How does a protein get hold of a row of helices whose surface is rich in alanine and glycine? Such small residues offer little to grasp, and here they share the site with a phenylalanine and with charges of both signs. That is the problem posed by our target, a leucine rich repeat variant protein from Demequina. Every structure and every effect on binding here is computed, and none has been tested experimentally.

Here is the target: MLNESRPGAPGPLDPSLSDNDLAQLARSDEAKVRAGAAAHPNTPLTLILKLARDEANSVRAGVARNPRRDIPEEVFRELASDKAPDVVFALIANDAVPDSVIARVMRGKHKDAIGPAKARLAKKGGGMTGLLGALRS

Here is the starting binder, a nanobody: QVQLQESGGGLVQPGGSLRLSCAASGSVGGIPISGWYRQPPGKQREWVATIISESNINYADSVKGRFAISRDNAKNTVYLQMNDLKPEDTAVYYCNAYAEYELSWGQGTQVTVSS

In silico complex, binder last:
């Protein structure tokens, strides 16, 4: 087991799962199992796009947490308007999600997520931190 | 599912201090986001402080310089040190934590700042 980071989902999160294994998990009747597939770094993008519209909040949160850098920004942008706070907090926790999407969370309907999104955007650091922080607050 | 338990609330005089604790239990590997919120009497819940990882911390303007959020990862516990308390800090304080694809909330602890 080379990955010591938390997978964030119950069930089988074996990093060696094949595409066929992941597709089977993505079709499970159990939302916890589908959430694991949604968050898995090897899950094919076609399945990610389907899981991003799943009925279960935890599955959409799994997509929002997926560490892949090639997930289209539009997927995350749609999730930033999700009804469930679980999903928008998942976006804030995911370093792969662009700052433009996090800024959308700050303007969204989840008041409880505004502070965390602000904290996430402030950590960008660099020489522009003071100015950019002031513009975002 | 992560379960959260707040403690440390109570009655304190203006200028006093309290430390709130939020202990997480359940099947946790870690908690990427934790926060404190408060609901003053007759008002909506408002954000107080957030910690993302160990070093990414931010506060509401009304508490900056007086409150400090911290985390003990060995105990899965988040703290809110509240100094120089004012009557307007009177509220039910809630912690939340994002872990395992879910946002969880504690039940709240009452803080009353009164002469």

Numbering runs sequentially along each chain, not by an antibody scheme. Each variant is made from the best design so far, the parent sequence, which changes only when a variant improves on it.

We begin with N96V+E100D, in CDR3. The binder's N96 grazes target F89, while E100 has no lasting contact. The pair severely compromises predicted affinity. Neither new residue settles against the target, and binder Q44 loses its hydrogen bond to target K111, which hardly explains so large a drop.

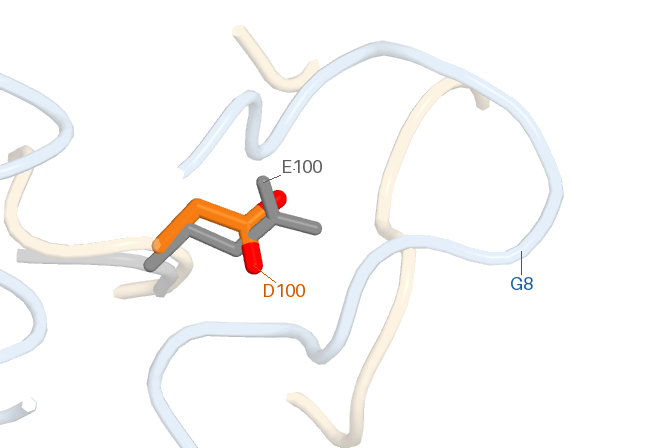
E100D with target G8, showing the old side chain in gray, the new in orange and the target in blue. These views use one predicted model apiece and draw its polar contacts as dashes; the text goes by what most predictions agree on, which may be fewer bonds.

Next is G29S+P32A, in CDR1, where G29 has no steady partner and P32 rests on target A93. The computed effect on binding is positive, and both edits enter the parent sequence. S29 remains free and A32 only brushes A93, so added contact is not the explanation; perhaps the loop adopts a more comfortable shape.

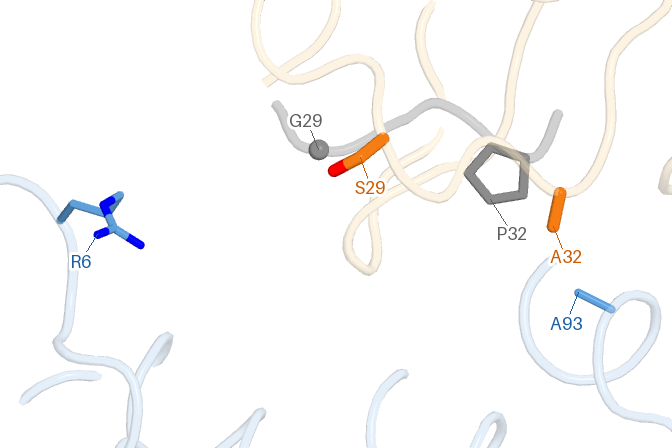
G29S+P32A with target R6 and A93.

In N96D+E102M, the original residues lightly touch target F89 and D86, respectively. The predicted verdict is strongly destabilizing for binding. No reliable pose emerges. A carboxylate beside the target's phenyl ring may be costly, but we cannot separate the two edits.

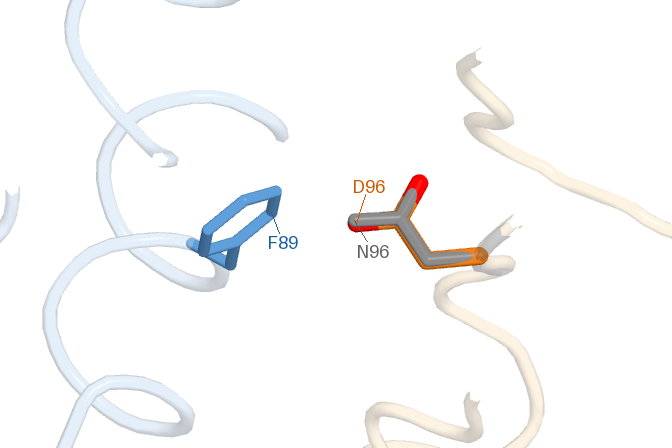
N96D laid onto the parent's pose, with target F89.

Now take Y98E+Y101K. Binder Y98 lies against target R65, D86, F89, A90 and A93, while binder Y101 covers target A35, A39, S58, A61, G62 and R65. Grafting these edits onto the parent sequence greatly loosens its modeled grip. The nanobody docks differently, with E98 forming salt bridges to target R27 and K50, and K101 also meeting R27. Charged side chains are probably poor substitutes for rings on the original, alanine-rich surface.

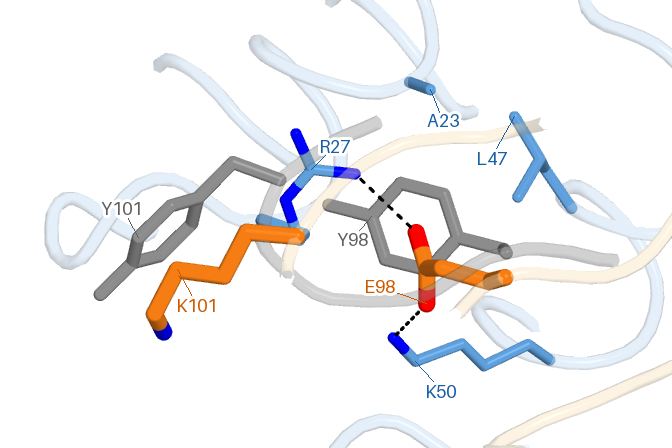
Y98E+Y101K with target A23, R27, L47 and K50, the old binder laid onto the new pose.

Consider Y98L+Y101F, which replaces the same tyrosines on the same patches. Predicted affinity is raised, and both edits are carried forward. F101 keeps the tyrosine's partners, L98 retains target D86 and A90, and the binder adds packing from W47 to target P116 and from L103 to target P85 and D86. Smaller, nonpolar side chains may let the nanobody sit closer.

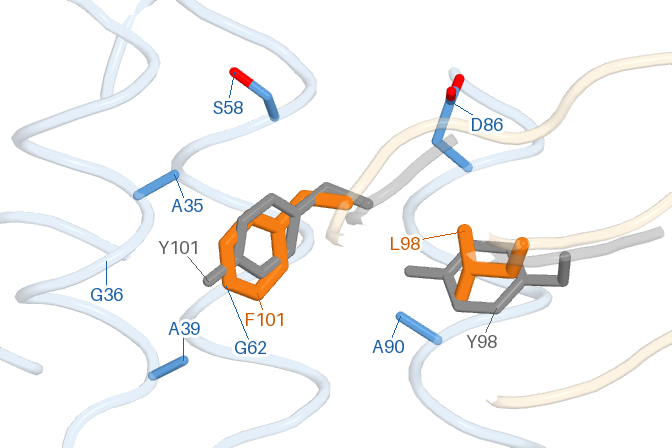
Y98L+Y101F with target A35, A39, S58, G62, D86 and A90.

N96D+E100R revisits the asparagine beside target F89 and the unengaged glutamate. Here is the prediction: binding is sharply down. No convincing pose is found. Both variants containing D96 share this fate, which casts suspicion on the aspartate without isolating it.

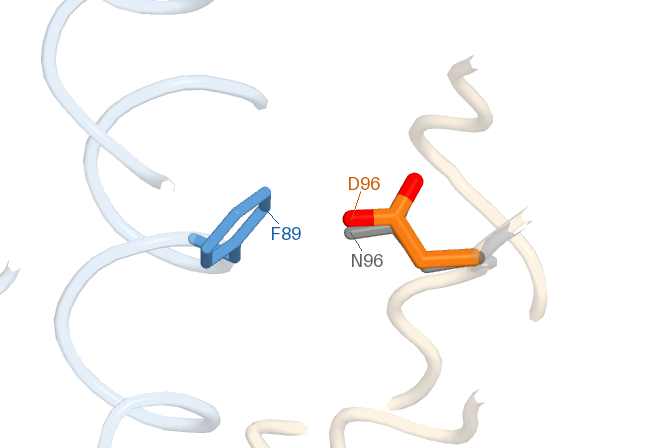
N96D laid onto the parent's pose, with target F89.

N58K+F101Y changes a CDR2 asparagine lying on target A119 and restores the hydroxyl to the ring over target G62. The pair badly compromises computed affinity. The complex has no dependable arrangement. Since tyrosine occupies position 101 in earlier designs, the likelier culprit is the lysine, which target R120 and K123 might repel.

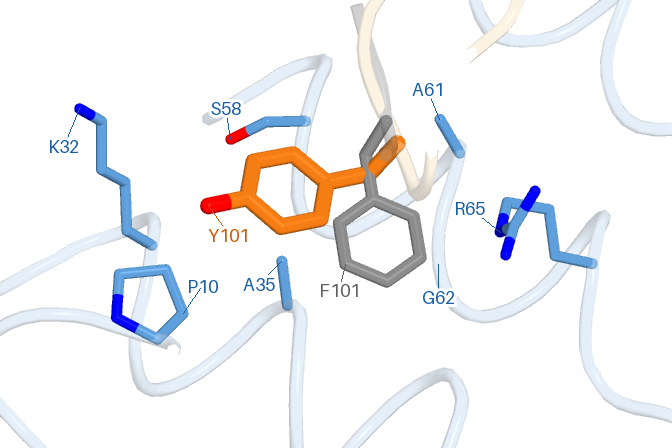
F101Y with target A35, S58, A61, G62 and R65.

With S55T+N56I we stay in CDR2, where S55 skims target K123 and N56 leans on it. The modeled effect on binding is neutral, and the parent sequence stands. T55 makes no steady contact, while I56 still meets K123, suggesting that this contact does not require an amide.

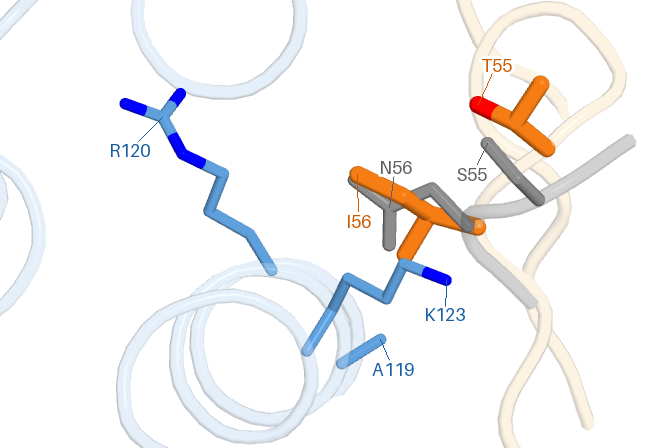
S55T+N56I with target A119, R120 and K123.

S29G+F101Y reverts both an unengaged serine and the ring covering the target patch around G62. The predicted verdict is neutral for binding. Y101 covers the same residues, while CDR2 trades some contacts for others. The patch apparently accepts either ring, which strengthens the case against the earlier N58K.

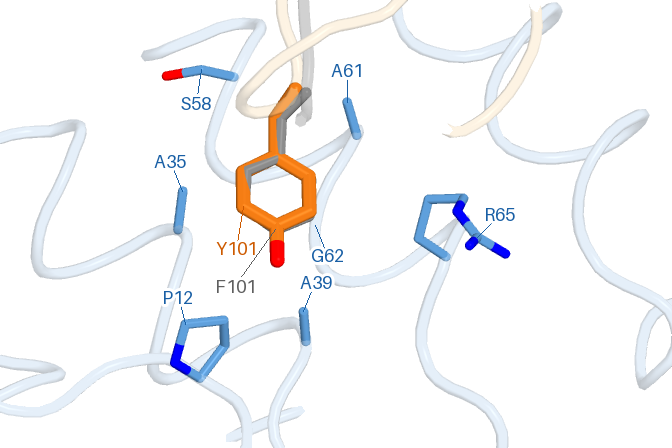
F101Y with target A35, A39, S58, A61, G62 and R65.

Turn to I52K+L103F. Binder I52 touches target R120; binder L103 nestles against target P85, D86 and F89, with a backbone hydrogen bond to D86. Adding these edits to the parent sequence greatly weakens its predicted hold. Without a trustworthy pose we can only infer why: lysine may repel the arginine, or phenylalanine may crowd the leucine's niche.

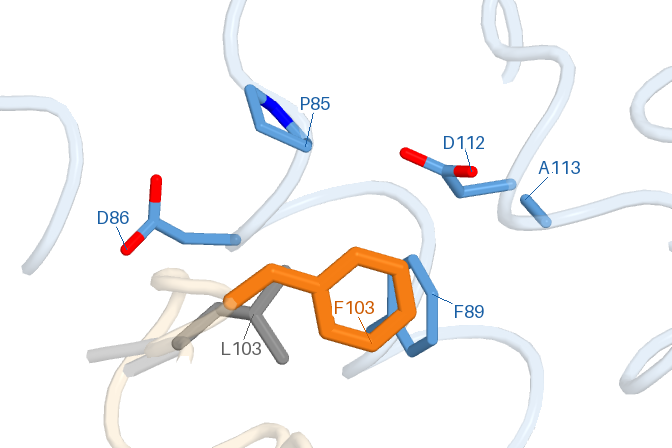
L103F laid onto the parent's pose, with target P85, D86, F89 and D112.

Consider I52T+S55F, at the isoleucine on target R120 and the serine skimming target K123. Expected affinity is neither raised nor lowered. T52 only grazes target A93 and F55 finds no steady partner. New hydrogen bonds, from binder N56 to target D95 and from the binder's I57 backbone to target K123, may offset the lost packing.

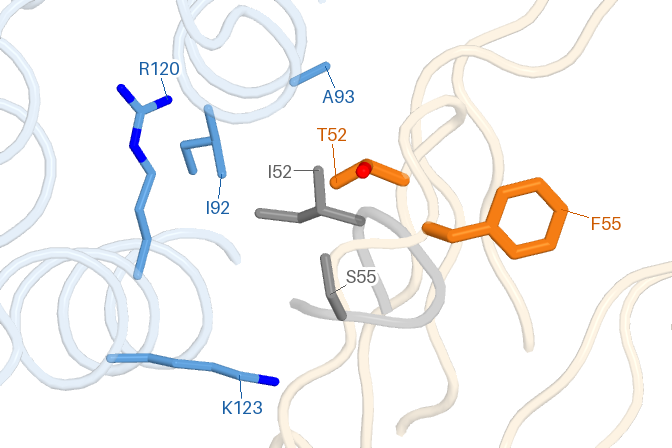
I52T+S55F with target I92, A93, R120 and K123.

I52T+N56D replaces residues resting on target R120 and K123, respectively. The computed call is that binding stays flat. T52 has no lasting contact, while D56 forms a salt bridge with K123. That attraction may merely repay the lost packing and the cost of stripping water from the charges.

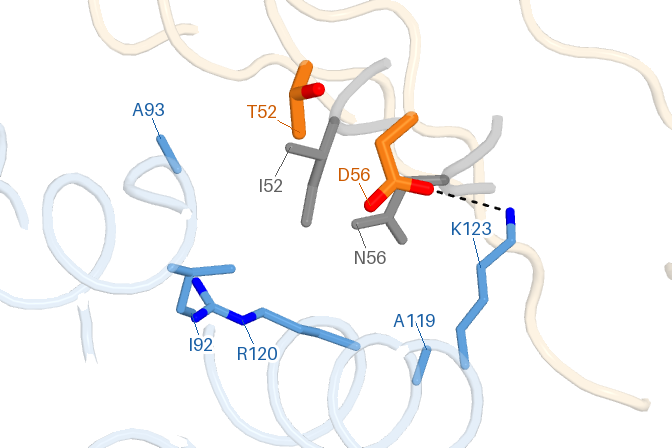
I52T+N56D with target A93, A119, R120 and K123.

S29F+F101Y again alters the free serine and the ring over target G62. The edits spare predicted affinity, and neither is kept. F29 reaches target P10, G11 and P12, and Y101 holds the usual patch. Extra contact outside the main site apparently adds little.

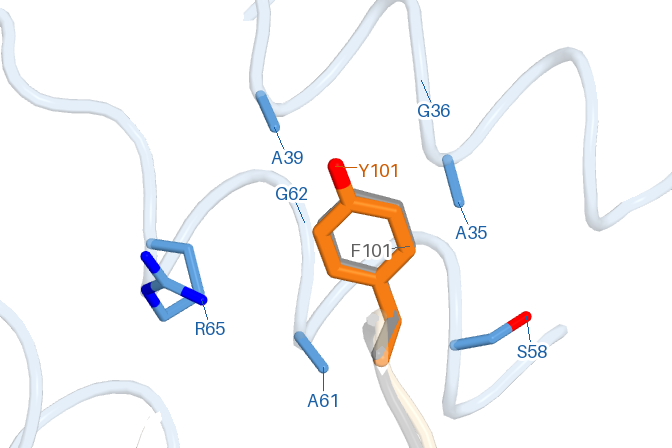
F101Y with target A35, A39, S58, A61, G62 and R65.

In S27Y+N96L, the serine starts without a partner and the asparagine grazes target F89. The modeled effect on binding is neutral. Y27 brushes target R6 and P10, and L96 settles against F89, while binder I33 loses target I92 and CDR2 exchanges contacts. Leucine seems tolerated beside the ring, with gains and losses perhaps cancelling.

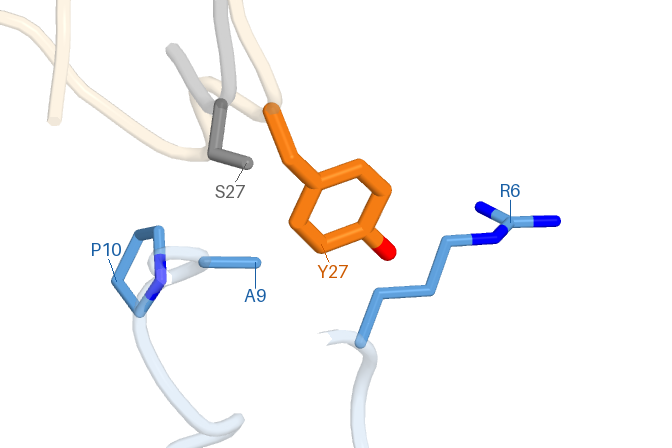
S27Y with target R6, A9 and P10.

Now take I33K+T50I. Binder I33 lies against target F89, I92 and A93, and binder T50 against target P116. The predicted verdict is heavily destabilizing for binding. The pose shifts: K33 keeps only F89, I50 meets target F89 and D112, and binder R45 loses its salt bridge to D112. A charge on that nonpolar patch, or added bulk at position 50, may push the nanobody out of place.

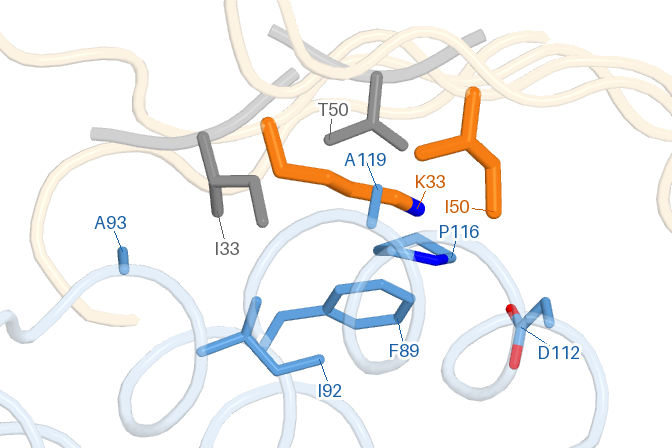
I33K+T50I with target F89, I92, A93, D112 and P116.

The best design overall carries G29S+P32A+Y98L+Y101F and is predicted to bind better than the start: QVQLQESGGGLVQPGGSLRLSCAASGSVSGIAISGWYRQPPGKQREWVATIISESNINYADSVKGRFAISRDNAKNTVYLQMNDLKPEDTAVYYCNALAEFELSWGQGTQVTVSS

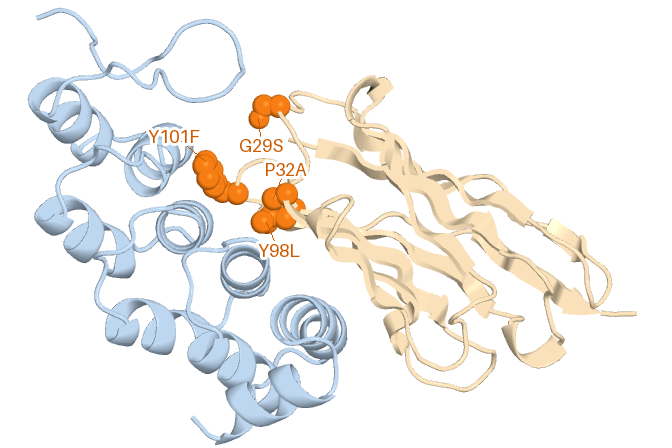
The final complex, with the target pale blue, the binder pale orange and the side chains of G29S+P32A+Y98L+Y101F as orange spheres.

So what does this target want? The predictions favor nonpolar side chains on its helices: binder I33 against target F89, I92 and A93, leucines at binder positions 98 and 103 around target D86, and phenylalanine or tyrosine at 101 over the patch around target G62. They favor keeping the framework contacts too, with binder Y37, R45 and W105 gathered around target D112, and binder W47 on target G115, P116 and A119. Binder positions 27, 29, 55 and 56 appear forgiving.

Because the edits come in pairs, what to avoid remains an inference. The predictions argue against charges at binder positions 33, 96, 98 and 101, lysine at 52 or 58 near the target's basic residues, and possibly extra bulk at 50 or 103.